# Editing a nanobody against a bacterial response regulator

The target is a bacterial two-component system response regulator, possibly a single domain of it: MGNETVHVIIIDDEDMVRINLADFLEDEGYVVSHVKSGEEGLELIKKQAYNVAIVDMRLPGIDGNTFILKACAVQPALKYLIHTGSADYTLPEELKMLGICPASILYKPVQDMDIIKAGVVNLLR

The starting binder is a nanobody (both chains are numbered sequentially, without an antibody scheme): QVQLVESGGGLVQPGRSLRLSCAASGYSGGIPFMAWYRQAPGKQRELVASIVLDEFPYYADSVKGRFTISRDNGKNTVYLQMNSLKPEDTAVYYCNVQIGGYWGQGTQVTVSS

Co-folded model of the target and the binder:
Amino acid sequence: MGNETVHVIIIDDEDMVRINLADFLEDEGYVVSHVKSGEEGLELIKKQAYNVAIVDMRLPGIDGNTFILKACAVQPALKYLIHTGSADYTLPEELKMLGICPASILYKPVQDMDIIKAGVVNLLR
Amino acid sequence: QVQLVESGGGLVQPGRSLRLSCAASGYSGGIPFMAWYRQAPGKQRELVASIVLDEFPYYADSVKGRFTISRDNGKNTVYLQMNSLKPEDTAVYYCNVQIGGYWGQGTQVTVSS
């Protein structure tokens, strides 16, 4: 971690949410990739290393849960911030078994983008 | 404390096979994640193969189709079957059974004529 640049990938099929989040995080000094599907996300993580994935749980194709399970095999060091519009979402047992914490869940809409930055910082500390 | 012991390495000719084993001891409960990494001299450690929940395998492109990760049912032993070995596969191989946590001391694989 040290002084190295933090790489973030965003998987979210809602254009405004995805682009605004990417713009915010880029302004905060992160290197950001963003895609509209879990399948596209998996292709990127096979080619590039990331520190944090910000994952929408409802995606076209494979859902966010399946993305995380597959991505853990591809990049075991990758940390996850779940960004969901489902107010009643709770972590499935298979994600808990992999060490993903309920504190990593952010419910849409996030009123202050600094909350997302704090989530990234907390995952990496 | 959890300990990992890798074995099965050796010197082999190109095209031959080796089977690596990783025995985990001191570990309680299930192991949801298992991986093999390798490190060649002067290079960074790289992920070779992994599996999540015995359902979601991953293989690096350089070993896909030649290597197979597996585990013994009901035991904390993970295997890497390495077929059609190439000189590029020469490295120290390490197993890992918890993301970020536990590493063995490694086993040397040397592929050379």

All structures and binding effects here come from computation, not experiment.

## CDR2 and its neighbours

The binder's F56, in CDR2, rests against the target's L69 and K70. Does F56Y compromise predicted recognition of the target?

No, modelled recognition improves. Y56 has the same partners, so contacts alone do not explain the gain. Tyrosine keeps the ring and adds a hydroxyl, which may suit a partly exposed spot beside a lysine. This candidate becomes the incumbent, the design on which further edits are made.

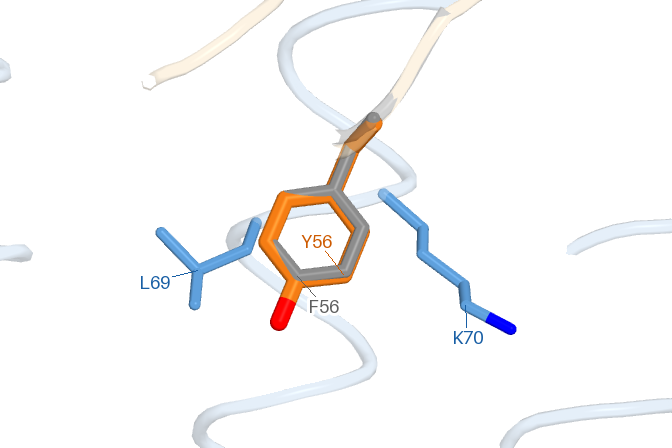
F56Y beside the target's L69 and K70, with the old side chain in gray, the new one in orange and target residues in blue. Only one of the repeated predictions is pictured each time, with dashes for its possible hydrogen bonds; the discussion ignores those that don't recur across predictions.

The binder's P32 touches the target's M97 and L98, S50 hydrogen-bonds to the backbone of A73, Y58 covers A73 and V74, and I99 meets P76. Are P32M, S50G, Y58M and I99Y together likely to strengthen binding?

No, they probably weaken it greatly, and no reliable bound arrangement emerges. Glycine cannot make the serine's side-chain hydrogen bond and methionine lacks the tyrosine's flat face, but any of the four edits could be responsible. None is kept.

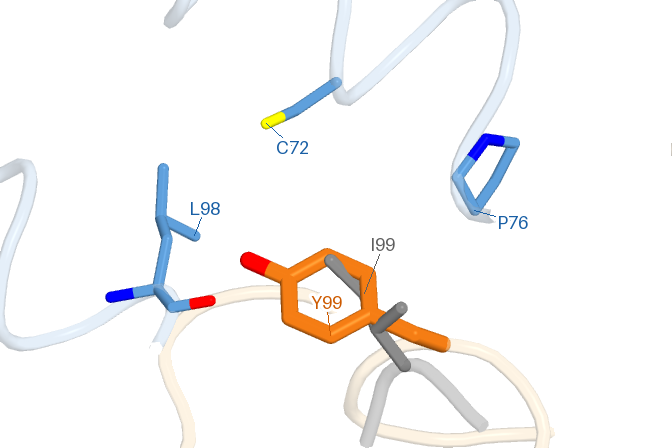
I99Y, laid onto the incumbent's pose, near the target's C72, P76 and L98.

The binder's Y56 lies against the target's L69 and K70, P57 grazes A73, Y58 spans A73 and V74, and I99 touches P76. Might a candidate with Y56F, P57S, Y58H and I99F be expected to bind more poorly?

Yes, poorer binding is expected, and the incumbent stays. The first three positions keep their partners, while F99 adds the target's C72 and L98, so more contact does not guarantee a better design. Undoing the helpful tyrosine at 56 plausibly contributes, though the edits are not separated.

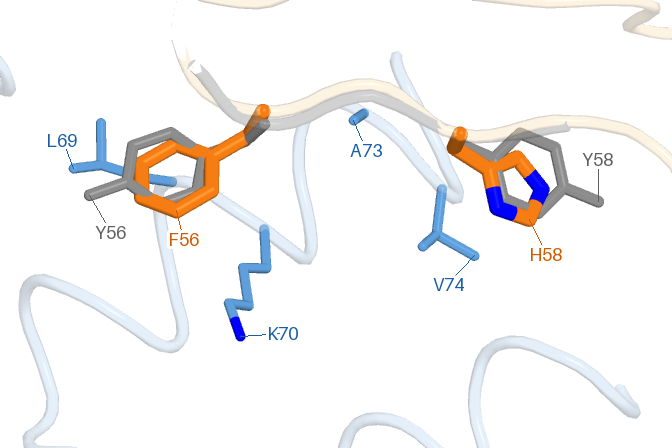
Y56F and Y58H with the target's L69, K70, A73 and V74.

In the incumbent, the binder's L53 bridges the target's L69 and E94. Should I expect L53I to leave binding intact, or change it?

Expect a change for the worse. I53 retains L69 but loses E94. Isoleucine branches closer to the backbone than leucine does, which probably leaves it badly shaped to reach both target helices. The edit is dropped.

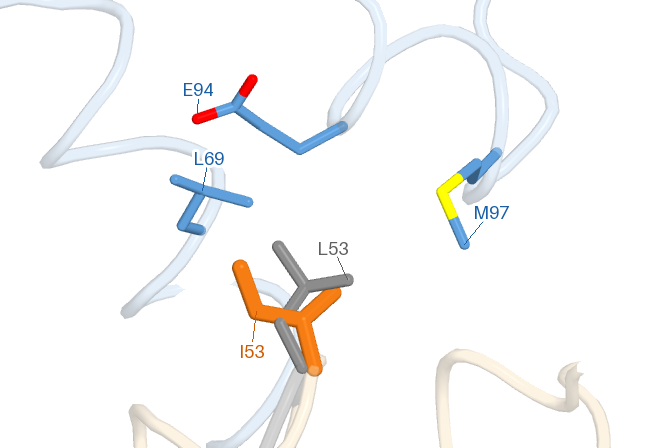
L53I among the target's L69, E94 and M97.

## CDR3 and the target's P76 loop

The binder's L53 still contacts the target's L69 and E94, and I99 in CDR3 touches only P76. Would L53M with I99R likely compromise the binder's hold?

Unlikely; the hold would probably tighten. M53 lies along the target's E94 and M97. R99 leans on C72 and P76 and hydrogen-bonds to the backbone of P76, L78 and L98. Arginine's long arm and multiple donors suit exposed backbone carbonyls, which isoleucine cannot bond to. That is an attractive explanation, although methionine may share the credit. Both edits enter the incumbent.

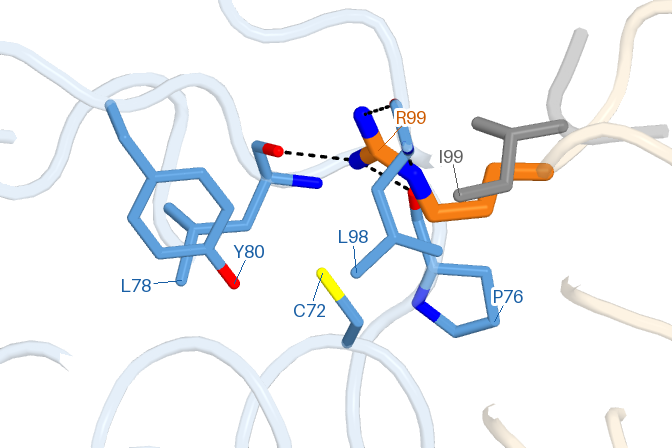
I99R with the target's C72, P76, L78, Y80 and L98.

Next door, the binder's Q98 has no lasting contact with the target. Which direction does predicted affinity move with Q98A?

Essentially nowhere. A98 does not engage the target either, so the trimmed side chain apparently contributes little. The incumbent keeps its glutamine.

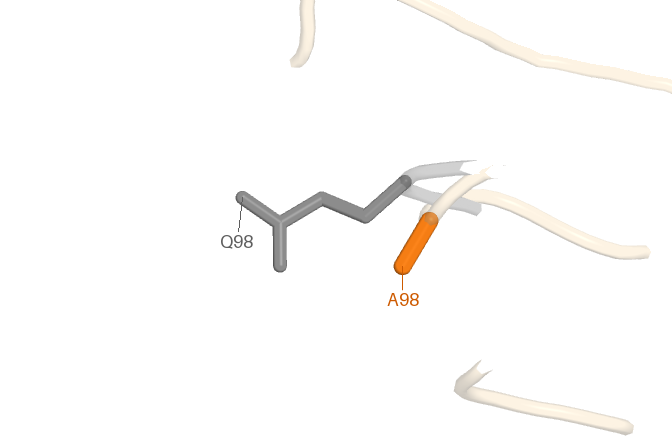
Q98A, with no target residue near enough to be drawn.

The binder's V52 nestles among the target's L69, C72, A73 and L98, while R99 makes its backbone hydrogen bonds. Does V52T with R99I compromise modelled recognition?

Yes, predicted recognition is badly compromised, with no dependable docking. Isoleucine cannot supply the arginine's bonds, yet earlier designs docked with I99. That casts suspicion on threonine, which puts a hydroxyl into a greasy hollow, though it is not tested alone. Both edits are discarded.

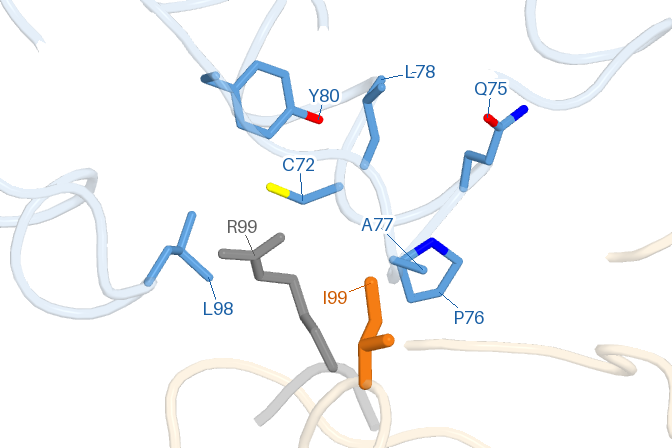
R99I, laid onto the incumbent's pose, near the target's C72, P76, L78 and L98.

## The target helices carrying L69 and E94

The binder's E55, in CDR2, sits near the target's E94, one negative charge beside another. Is E55R likely to strengthen binding?

No, it is probably neutral. R55 does form a salt bridge with E94, but exposed charges are screened by water, which may be why swapping repulsion for attraction achieves so little. The incumbent is unchanged.

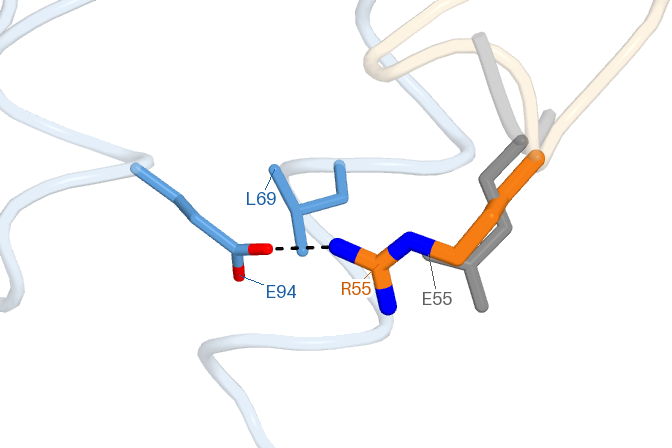
E55R near the target's L69 and E94.

The binder's S28 has no steady partner, F33 touches the target's P76, M53 meets E94 and M97, and Y56 meets L69 and K70. Might the S28T, F33Y, M53F and Y56F candidate be expected to bind more poorly?

Yes, it should bind less well. T28 remains unengaged, Y33 and F56 keep the same partners, and F53 adds the target's L69. Elsewhere, the binder's R99 loses its hydrogen bond to the target's L78. That loss and the missing hydroxyl at 56 may outweigh any extra packing. The set is not carried forward.

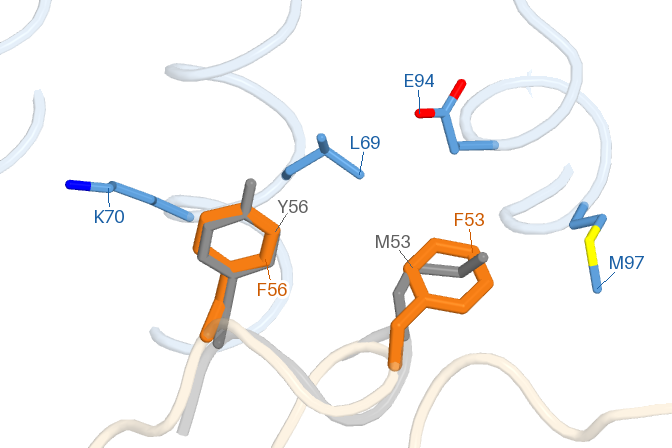
M53F and Y56F with the target's L69, K70, E94 and M97.

## CDR1 and the CDR2 face

The binder's F33, in CDR1, rests on the target's P76, and R99 bonds to the backbone of P76, L78 and L98. Should I expect F33L with R99P to leave binding intact, or change it?

Change it, and the prediction is for the worse. L33 touches the target's C72 and P76, while P99 lies against L98 and G99. The binder's Q98 picks up P76, and its V52 loses the target's L98. Proline has no hydrogen-bond donor, so the lost backbone bonds are a likely cost, although F33L may also matter. Neither edit is kept.

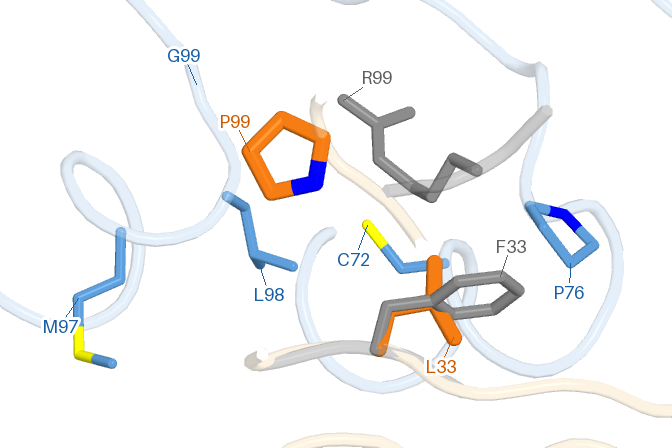
R99P and F33L, with the old binder laid onto the new pose, near the target's C72, P76, L98 and G99.

The binder's S50 presses against the target's A73 and hydrogen-bonds to its backbone. Would S50H likely compromise the hold?

Yes, the predicted hold suffers severely, and no convincing complex forms. Serine seems to fit because it is both small and able to bond at close range. A histidine ring probably crowds the target's helix. Serine stays.

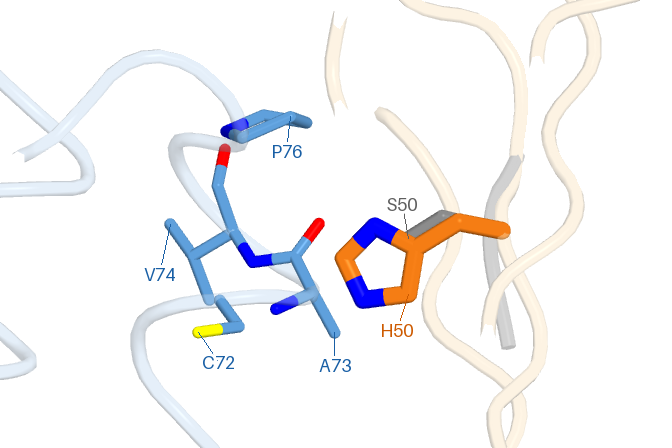
S50H, laid onto the incumbent's pose, near the target's C72, A73, V74 and P76.

The binder's G30, in CDR1, makes no persistent contact. Which direction does computed affinity move with G30T?

It stays about where it is. T30 only brushes the target's M97, presumably too lightly to matter, and the incumbent stands.

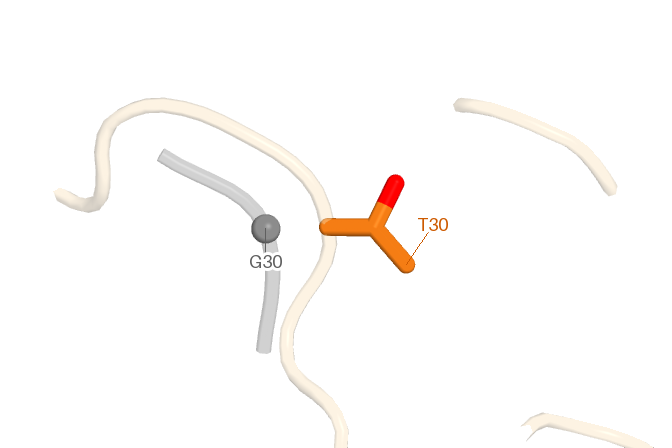
G30T, with no target residue within drawing distance.

The binder's V52 sits among the target's L69, C72, A73 and L98, and Y58 covers A73 and V74. Does V52F with Y58V compromise predicted recognition?

Yes, drastically, and the model finds no trustworthy placement. Phenylalanine may overfill the space that valine occupies, while valine at 58 offers much less surface than tyrosine. Either could be the cause, and both are dropped.

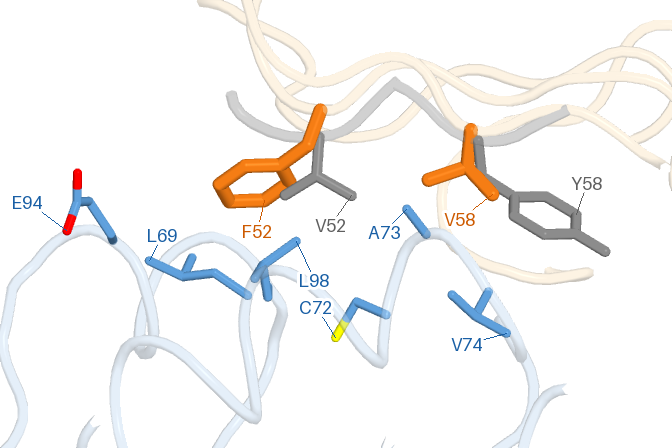
V52F and Y58V, laid onto the incumbent's pose, with the target's L69, C72, A73, V74 and L98.

The binder's G30 is unengaged, P32 touches the target's M97 and L98, M53 meets E94 and M97, and E55 faces the like-charged E94. Are G30T, P32A, M53F and E55R together likely to strengthen binding?

Yes, likely. T30 now settles against the target's M97, A32 retains M97 and L98, F53 spans L69, E94 and M97, and R55 forms the salt bridge with E94. The binder's F33 also gains the target's C72. G30T and E55R were each neutral alone, and M53F appeared in a losing set, so the gain may come from P32A or from the combination fitting more closely around the target's M97. All four join the incumbent.

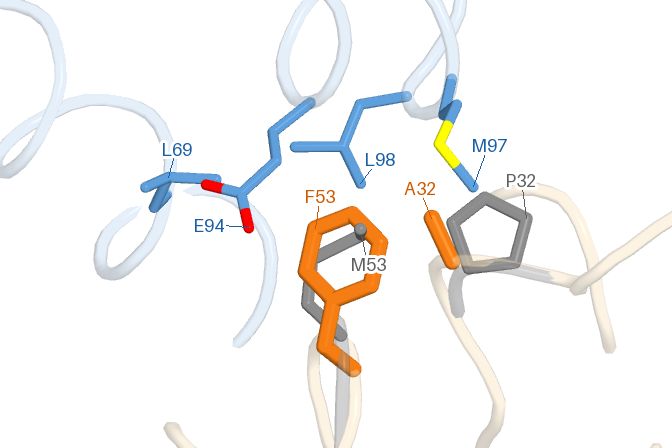
M53F and P32A with the target's L69, E94, M97 and L98.

## The binder surface around the target's A73

The binder's Y58 lies across the target's A73 and V74. Might the Y58L candidate be expected to bind more poorly?

Yes, weaker binding is predicted. L58 touches the same residues, so the contacts leave the loss unexplained. A broad tyrosine ring may simply cover these small side chains better than leucine can. Tyrosine is retained.

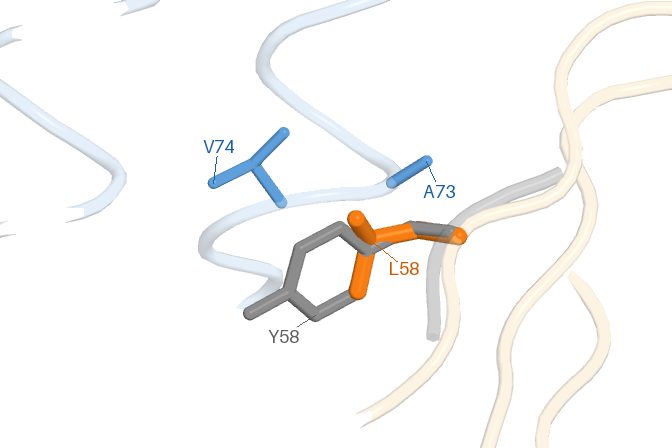
Y58L over the target's A73 and V74.

The binder's F33 touches the target's C72 and P76, V52 meets C72, A73 and L98, F53 spans L69, E94 and M97, and R99 bonds to the backbone. Should I expect F33Y, V52L, F53Y and R99L to leave binding intact, or change it?

Expect a large change for the worse, with no credible binding mode. Leucine at 99 cannot make the arginine's bonds, leucine at 52 adds bulk in a seemingly tight spot, and two new hydroxyls need accommodating. The blame cannot be divided, and the incumbent remains.

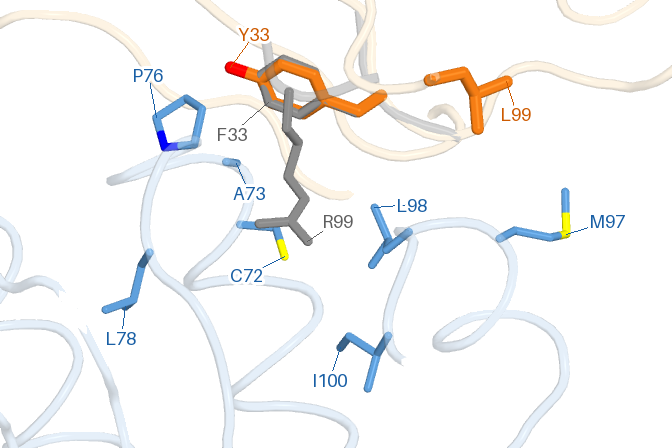
R99L and F33Y, laid onto the incumbent's pose, near the target's C72, P76, L78 and L98.

The binder's S50 bonds to the backbone of the target's A73, and V52 fits against C72, A73 and L98. Would S50M with V52K likely compromise the hold?

Yes, the modelled hold deteriorates sharply, leaving the binder without a well-defined position. Methionine removes the bonding hydroxyl and adds bulk, while lysine brings a charge into a nonpolar site. Either might be enough, and neither is kept.

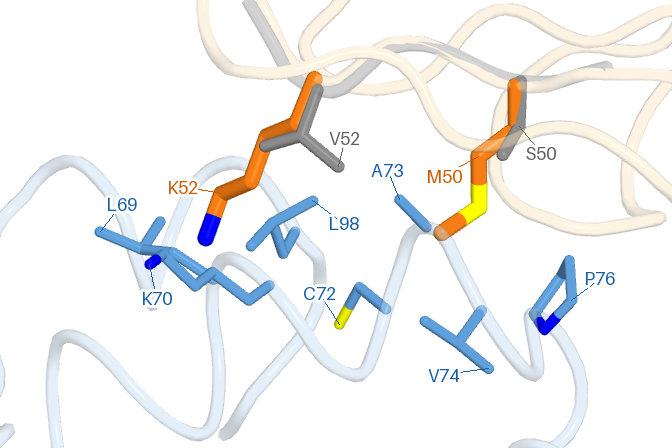
V52K and S50M, laid onto the incumbent's pose, with the target's L69, C72, A73, P76 and L98.

## The interface as a whole

The best design overall carries G30T, P32A, L53F, E55R, F56Y and I99R. It is predicted to bind far better than the start, with a confidently modelled interface: QVQLVESGGGLVQPGRSLRLSCAASGYSGTIAFMAWYRQAPGKQRELVASIVFDRYPYYADSVKGRFTISRDNGKNTVYLQMNSLKPEDTAVYYCNVQRGGYWGQGTQVTVSS

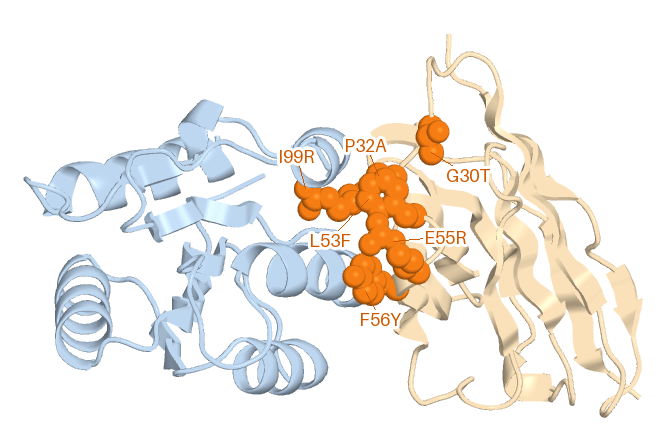
The final complex, with the target in pale blue, the binder in pale orange and side chains that differ from the start as orange spheres.

The predictions favor a binder that fits closely over the target's helix from L69 to V74, the P76 loop and the neighbouring E94, M97 and L98. At the centre, they favor a small hydrogen-bonding serine at binder position 50 and a compact, nonpolar valine at 52. Every candidate altering either fares far worse, although only S50H is tested alone.

Around that centre, the predictions favor aromatic side chains on the binder: tyrosines at 56 and 58, each preferred in a single-edit comparison, and, on less direct evidence, phenylalanines at 33 and 53. The binder's F33 and framework L47 both rest on the target's P76, while arginine at 99 supplies donors for the target's backbone. Small residues at binder positions 30 and 32 sit against the target's M97, and R55 pairs with its E94, but these show a predicted benefit only as part of a combination.

The changes to avoid, on these predictions, are added bulk at binder position 50, bulk or polarity at 52, isoleucine at 53, loss of the ring at 58, and side chains at 99 that give up the backbone hydrogen bonds.